The binder covers a mostly polar surface on a DUF3795 domain-containing protein from Bacillota, where charged side chains and amides from helices and loops surround a few hydrophobic residues. The binder itself is a 64-residue minibinder with two helices. Every structure and binding outcome here is computed rather than measured.

Target: MKKNDLLRLIAPCGLLCYTCDAMKDGVINKAAKRLLYVLGSYDSFLESSPEARPISEKYSSFKEVLEYLANVKCNGCREDRCLKTNCFVPECTQNHNILFCYECKDFPCDRTGFSDDLKEKWIRKNKKIEEIGIEKFFEEEKDLPHYSS

Starting binder: QEHRELIIAMLQRQIARLREEIAENEQQGDDGGGDAAKYRQKRRRRLQRRLRRVQRQLRRVQAQ

Folding the sequences together gives this model.
Amino acid sequence: MKKNDLLRLIAPCGLLCYTCDAMKDGVINKAAKRLLYVLGSYDSFLESSPEARPISEKYSSFKEVLEYLANVKCNGCREDRCLKTNCFVPECTQNHNILFCYECKDFPCDRTGFSDDLKEKWIRKNKKIEEIGIEKFFEEEKDLPHYSS
Amino acid sequence: QEHRELIIAMLQRQIARLREEIAENEQQGDDGGGDAAKYRQKRRRRLQRRLRRVQRQLRRVQAQ
């Protein structure tokens, strides 16, 4: 994958757009679309199967979440304004003509408004990108959970 | 060099995406909704301001 393609999948804060639940054609979105397609009329099957009643009770709620994940539209933080948060990092890095926050002289700054947990992740991801580059960073991070504690 | 070329490519993708959003906004039909037309016009102005900003930034980076 070319570096320019990776920059669409890696946000300036160092988080992966590729694994974000809002990313169109990201790993979550693709998995949800595939599952929804393969399941087809699974709700009808569950309703007709007495042994499946416990799962049938929960399936409509699960399907609603699955449909939400299958219909997201974000093209990445470098191209779209994030509707879920009012994050200023993409605009800030662009105004400074840099690709990642670690390139800023003030990094790590206190201007992001990040929670302590997110700030620690932001610093760690940016330092890792600086140390190993975006290609190796993406290979190591692409299969990790996006939402970790 | 390569870093600068990556920034240029990123800005060019943003411009292309903004032009698509403007075109999509222009193609929506407003067959009688005055409030829908006002919303669509407000969105158009917002997208156009962002487009002009990114275009200026691209020119500044290219001039370096």
């Amino acid at each position: 994958m070319k570096k320019n393609d990776l920059l669409r999948l890696i946000a300036p804060c160092g988080l992966l757009c590729y694994t974000c639940d809002a990313m169109k054609d990201g790993v979550i979105n693709k998995a949800a679309k595939r599952l929804l397609y393969v399941l087809g009329s699974y709700d009808s099957f569950l309703e007709s199967s007495p042994e499946a009643r416990p799962i049938s009770e929960k399936y409509s709620s699960f399907k609603e979440v699955l449909e939400y994940l299958a219909n997201v539209k974000c093209n990445g933080c470098r191209e779209d304004r994030c509707l879920k948060t009012n994050c200023f990092v993409p605009e800030c890095t662009q105004n400074h003509n840099i690709l990642f926050c670690y390139e800023c002289k003030d990094f790590p700054c206190d201007r992001t408004g990040f929670s302590d947990d997110l700030k620690e992740k932001w610093i760690r991801k940016n330092k890792k990108i600086e140390e190993i580059g975006i290609e190796k960073f993406f290979e190591e991070e692409k299969d990790l959970p996006h939402y970790s504690s | 060099q390569e870093h600068r070329e990556l920034i240029i490519a990123m800005l060019q993708r943003q411009i292309a995406r903004l032009r698509e959003e403007i075109a999509e906004n222009e193609q929506q039909g407003d067959d009688g909704g005055g409030d829908a037309a006002k919303y669509r016009q407000k969105r158009r102005r917002r997208l156009q301001r962002r487009l002009r900003r990114v275009q200026r930034q691209l020119r500044r980076v290219q001039a370096q």

Each round mutates the template, the best design so far, and is judged against it.

## Round 1: positions 2, 13, 17 and 54

E2->V + R13->F + R17->F + V54->S is a large predicted loss, with no reliable placement on the target. In helix 1, binder E2 and R13 form salt bridges with target K3 and E79, which valine and phenylalanine cannot replace. That may matter more than changing R17 or helix 2's V54, which only graze the target.

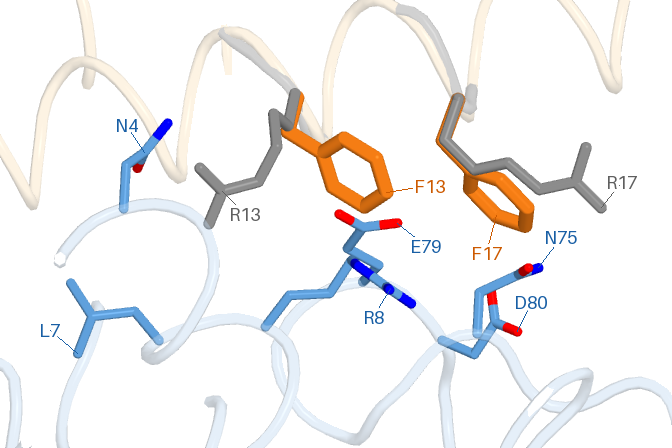
R13->F and R17->F, overlaid on the template's pose near target N4, E79 and D80, with old side chains gray, new ones orange and target residues blue. The close-ups each come from a single predicted structure, whose polar contacts are dashed; a bond that most other predictions lack is treated as absent in the text.

## Round 2: positions 9, 11 and 21

A9->E + L11->Y + E21->K, all in helix 1, gives a better predicted binder and becomes the template. Binder E9 hydrogen-bonds to target N4, which alanine only brushed, while Y11 rests on target Q94 as leucine did. Binder K21 removes a negative charge beside target D80. The added bond and the relieved repulsion could both contribute.

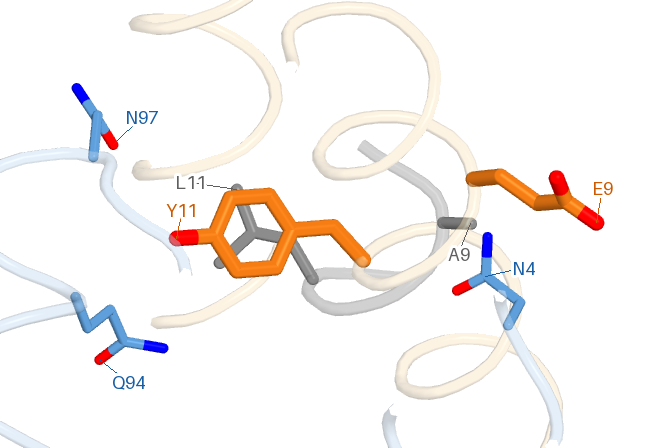
L11->Y and A9->E with target N4, Q94 and N97.

## Round 3: positions 17 and 46

R17->H + R46->D is a predicted gain, and both mutations carry forward. In helix 1, arginine pairs with target E79 but sits near the like-charged target R8. Histidine instead lies against target N75, E79 and D80 and hydrogen-bonds to D80, plausibly a closer fit with less repulsion. In helix 2, binder D46 just reaches target R81, where arginine had no lasting contact.

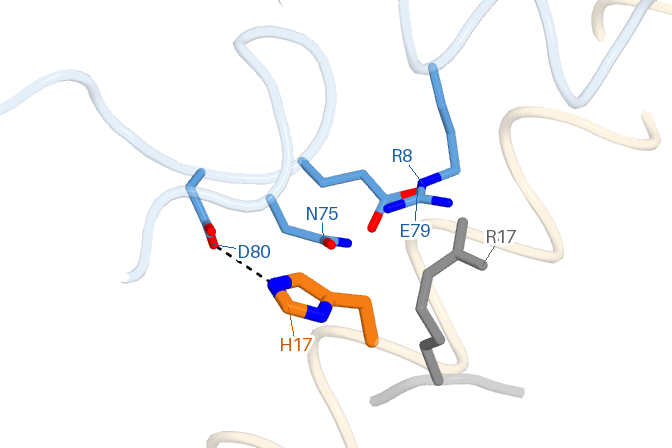
R17->H with target R8, N75, E79 and D80.

## Round 4: positions 11, 46 and 61

Y11->F + D46->E + V61->A makes a poorer predicted binder. In the current template, binder Y11 hydrogen-bonds to target N97 and the backbone of target Q94. Phenylalanine, lacking the hydroxyl, keeps only the packing on Q94. In helix 2, A61 loses valine's contact with target N97 and E46 has no steady partner, so the cost may be shared.

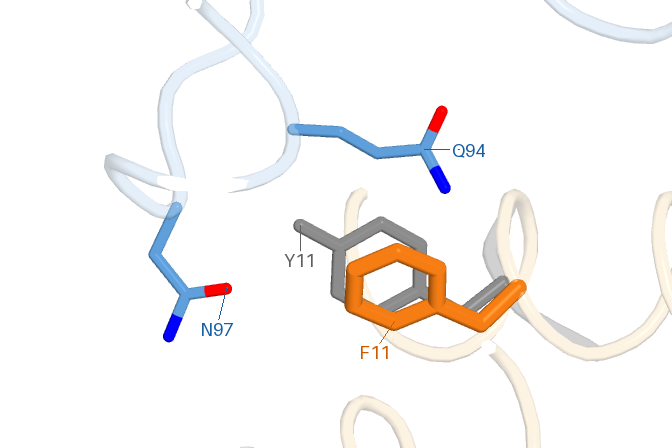
Y11->F with target Q94 and N97.

## Round 5: positions 14 and 57

Q14->I + Q57->N scores about level, so the template stays. In helix 1, isoleucine gives up hydrogen bonds to target Q94 and the R78 backbone, but packs against target R78 and E79. In helix 2, the shorter N57 keeps the bond to the target Q94 backbone and switches from target N97 to N95. The new contacts may offset the old.

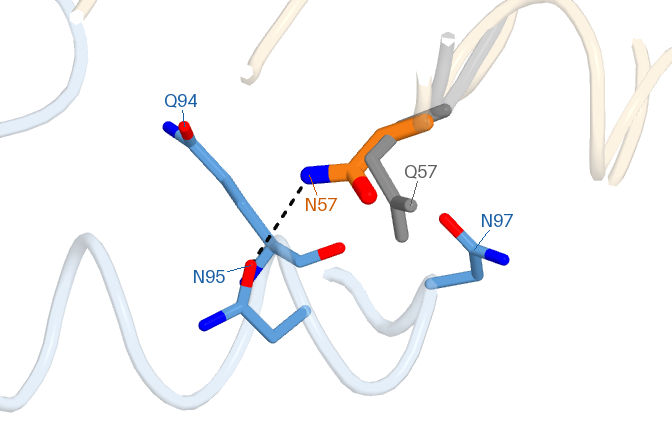
Q57->N with target Q94, N95 and N97.

## Round 6: positions 3, 11, 50 and 57

H3->G + Y11->I + R50->T + Q57->Y is far inferior by the score, and its pose is uncertain. All four original residues make hydrogen bonds: binder H3 to target E103, binder R50 to the target E79 backbone, and binder Y11 and Q57 to target Q94 and N97. Disturbing both helices' anchors at once is a likely cause, and glycine may also loosen helix 1.

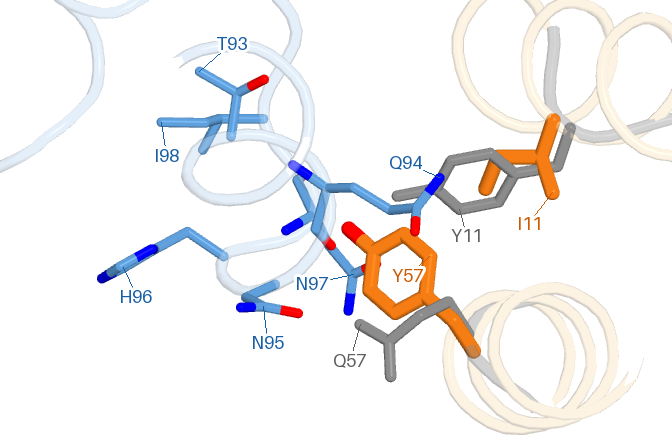
Q57->Y and Y11->I, overlaid on the template's pose beside target Q94, N95 and N97.

## Round 7: positions 6, 11, 13 and 53

L6->H + Y11->Q + R13->D + R53->L brings a heavy predicted loss and no dependable pose. Binder L6 normally packs on target K3 and L99, and glutamine may not reach Y11's partners. Binder D13 reverses a charge paired with target D5, while leucine cannot keep helix 2's salt bridge from R53 to target E91. Any of these could contribute.

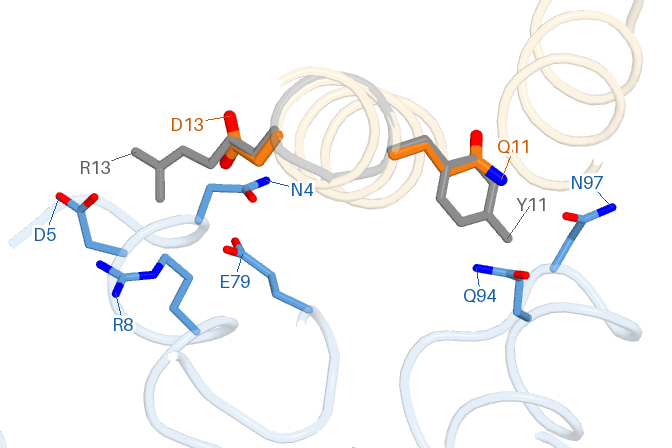
R13->D and Y11->Q, overlaid on the template's pose near target N4, D5, Q94 and N97.

## Round 8: positions 11 and 17

Y11->L + H17->R, restoring two starting residues, is inferior by the score. Binder R17 forms a salt bridge with target D80 and still lies against target N75 and E79. Binder L11 touches target Q94 but loses both of tyrosine's hydrogen bonds. As in round 4, this suggests that the hydroxyl is useful, though neither round isolates it.

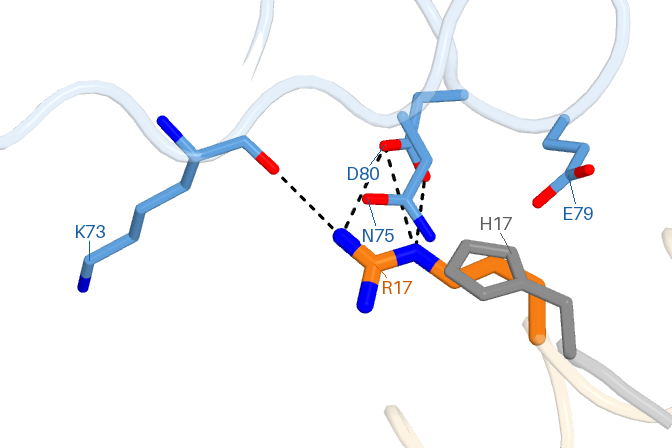
H17->R with target N75, E79 and D80.

## Round 9: positions 2, 7, 9 and 11

With E2->R + I7->T + E9->I + Y11->R, the result is a predicted loss. Binder R2 forfeits the salt bridge to target K3, and I9 trades a hydrogen bond to target N4 for packing. Binder R11 bonds to target N97 and the I98 backbone but leaves Q94. Although binder T7 still meets target L99, binder H3 and L6 no longer do, suggesting a looser seat for helix 1.

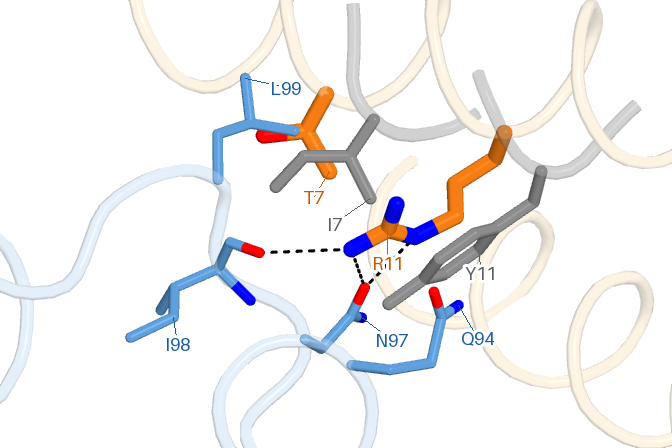
Y11->R and I7->T with target Q94, N97, I98 and L99.

## Round 10: positions 10 and 54

M10->K + V54->R yields a much poorer predicted binder with no trustworthy pose. Binder M10, in helix 1, packs between target R78 and L99, so lysine would bring a positive charge next to an arginine and a hydrophobic side chain. In helix 2, arginine may also be too bulky where valine skims target Q94.

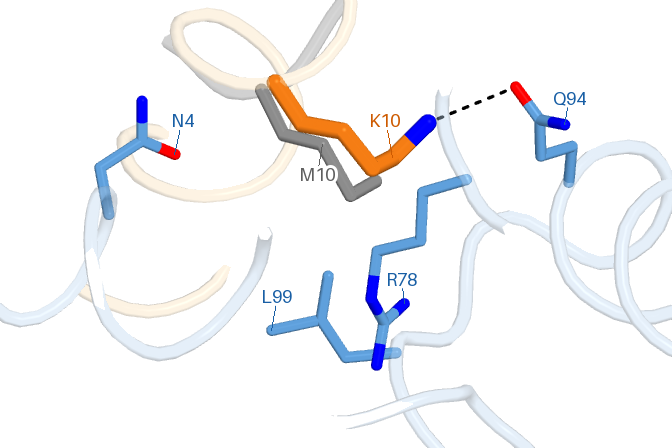
M10->K with target N4, R78, Q94 and L99.

## Round 11: positions 9, 11, 50 and 54

E9->D + Y11->H + R50->W + V54->L is a large predicted loss. Binder D9 keeps the bond to target N4, while H11 holds target N97 but lets go of Q94. In helix 2, W50 swaps a bond to the target E79 backbone for packing on target E79, D80 and R81, and L54 presses on Q94. Binder Q57 also loses its bond to the Q94 backbone. Added bulk seems a poor substitute for these bonds, though the contacts do not fully explain so large a drop.

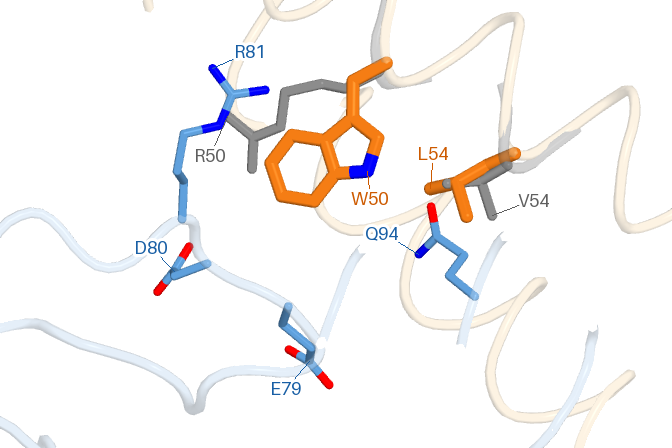
R50->W and V54->L with target E79, D80, R81 and Q94.

## Round 12: positions 7, 53 and 57

I7->L + R53->N + Q57->N leaves predicted binding essentially unchanged, and the template stands. Binder L7 extends isoleucine's packing from target L99 to N97. Binder N53 and N57 both hydrogen-bond to target Q94 and N95, apparently compensating for the lost R53 salt bridge to target E91 and Q57 bond to target N97.

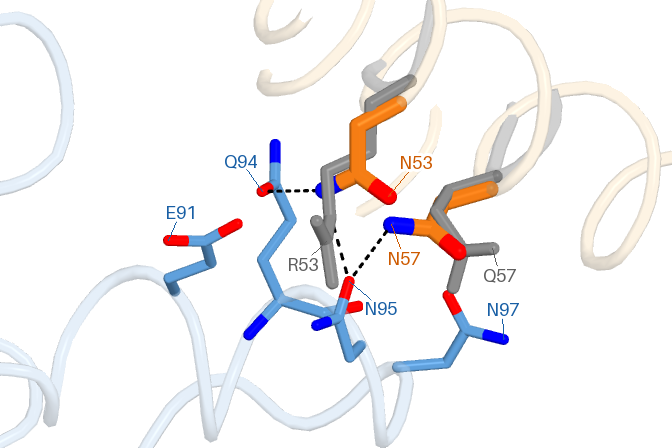
Q57->N and R53->N with target E91, Q94, N95 and N97.

## Round 13: positions 10, 21, 46 and 50

M10->K + K21->A + D46->T + R50->Y proves far inferior by the score, without a credible pose. Lysine again replaces the methionine between target R78 and L99, strengthening the suspicion from round 10. But the variant also removes binder K21's salt bridge with target D80, D46's charge near target R81, and the arginine that bonds to the target E79 backbone.

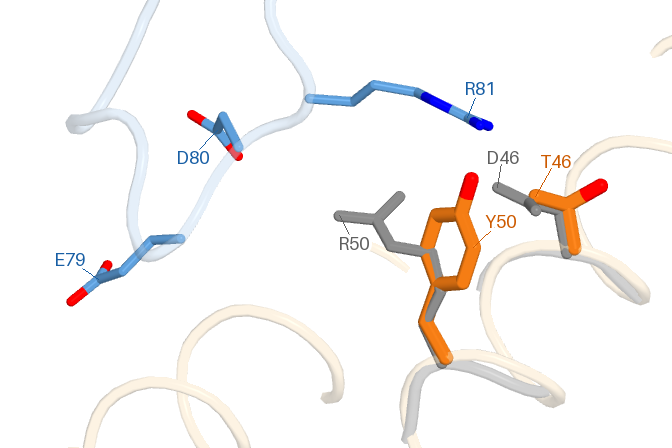
R50->Y and D46->T, overlaid on the template's pose beside target E79, D80 and R81.

## Round 14: positions 6, 17, 53 and 61

L6->P + H17->Y + R53->K + V61->T makes a far poorer predicted binder that cannot be placed reliably. Proline may distort helix 1 just where binder L6 meets target K3, N4 and L99. Tyrosine could crowd histidine's spot by target D80. The helix 2 changes, facing target E91 and N97, look chemically milder.

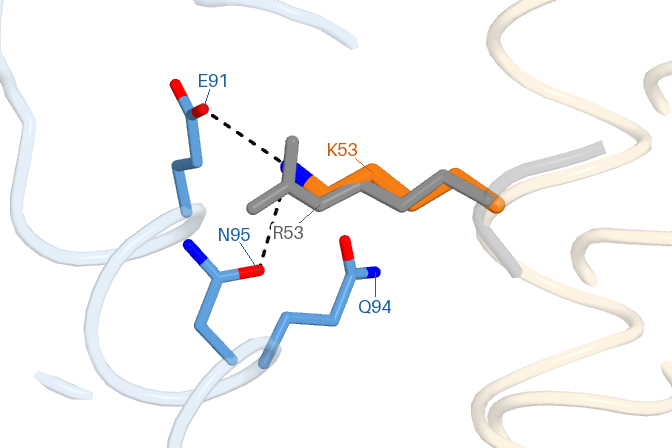
R53->K with target E91, Q94 and N95.

## Round 15: positions 7, 14 and 57

I7->Y + Q14->Y + Q57->T is a steep predicted loss, and the pose is unresolved. Binder I7 sits against target L99 and Q14 against target R78, and two aromatic rings may not fit there. Threonine is probably too short to reproduce Q57's bonds to target Q94 and N97.

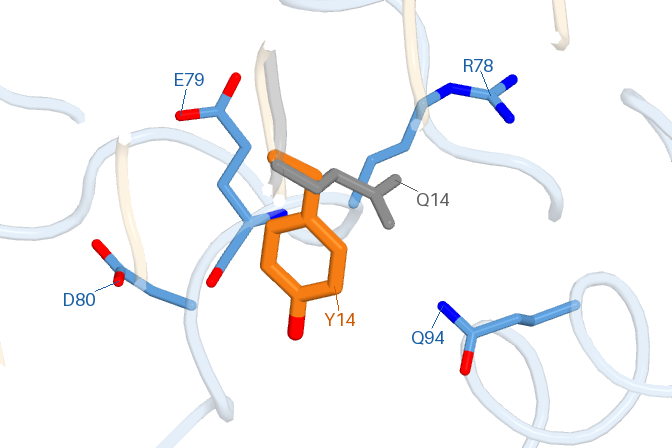
Q14->Y, overlaid on the template's pose near target R78, E79, D80 and Q94.

## Round 16: positions 7, 14, 31 and 53

I7->L + Q14->I + D31->A + R53->N is superior by the score and becomes the template. Binder L7 spreads from target L99 onto N97 and I98. Binder I14 keeps the packing on target R78 without glutamine's hydrogen bonds, and N53 exchanges target E91 and Q94 for a bond to N95. Position 31, in the binder's loop, has no steady contact before or after.

The three interface mutations appeared in the level rounds 5 and 12, each time alongside Q57->N. The gain could come from combining them, keeping Q57 or changing the loop, and the contacts do not settle which.

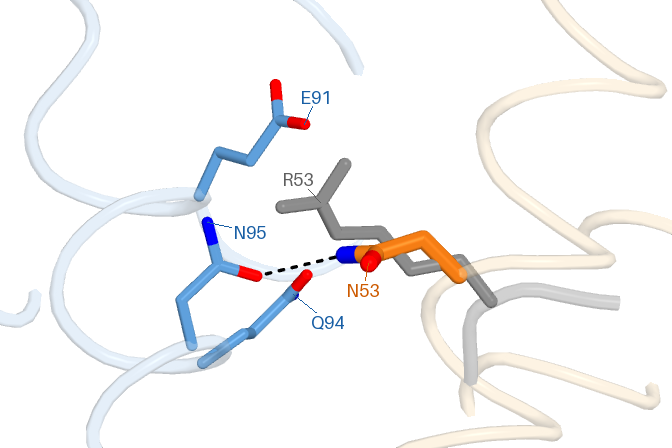
R53->N with target E91, Q94 and N95.

## What the target wants

The round 16 design is the best overall, combining the mutations from rounds 2, 3 and 16. It is a far better predicted binder than the start, with a confidently modelled interface.

Final binder: QEHRELLIEMYQRIIAHLREKIAENEQQGDAGGGDAAKYRQKRRRDLQRRLRNVQRQLRRVQAQ

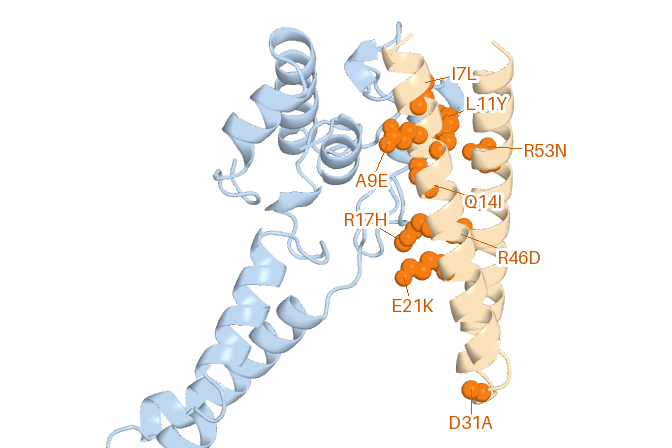
The whole final complex, with the target pale blue, the binder pale orange and side chains that differ from the start as orange spheres.

The predictions favor medium-sized hydrophobic side chains along helix 1: binder L6, L7 and M10 around target L99, and M10 and I14 against target R78. Polar residues surround them, with binder E2 pairing with target K3, H3 bonding to target E103, E9 and R13 to target N4, and H17 to target D80. Tyrosine suits position 11, where it both packs on target Q94 and hydrogen-bonds to that residue's backbone and to target N97.

On helix 2, they favor mostly polar partners: binder D46 for target R81, R50 for the target E79 backbone, N53 for target N95, and Q57, with V61 packing alongside, for target N97.

Since no mutation is tested alone, the cautions are inferences. The predictions argue against lysine at binder position 10, replacing Y11, losing the charge pair at position 2, putting proline or glycine in helix 1, and adding bulky aromatics at positions 7, 13, 14, 17, 50 or 57.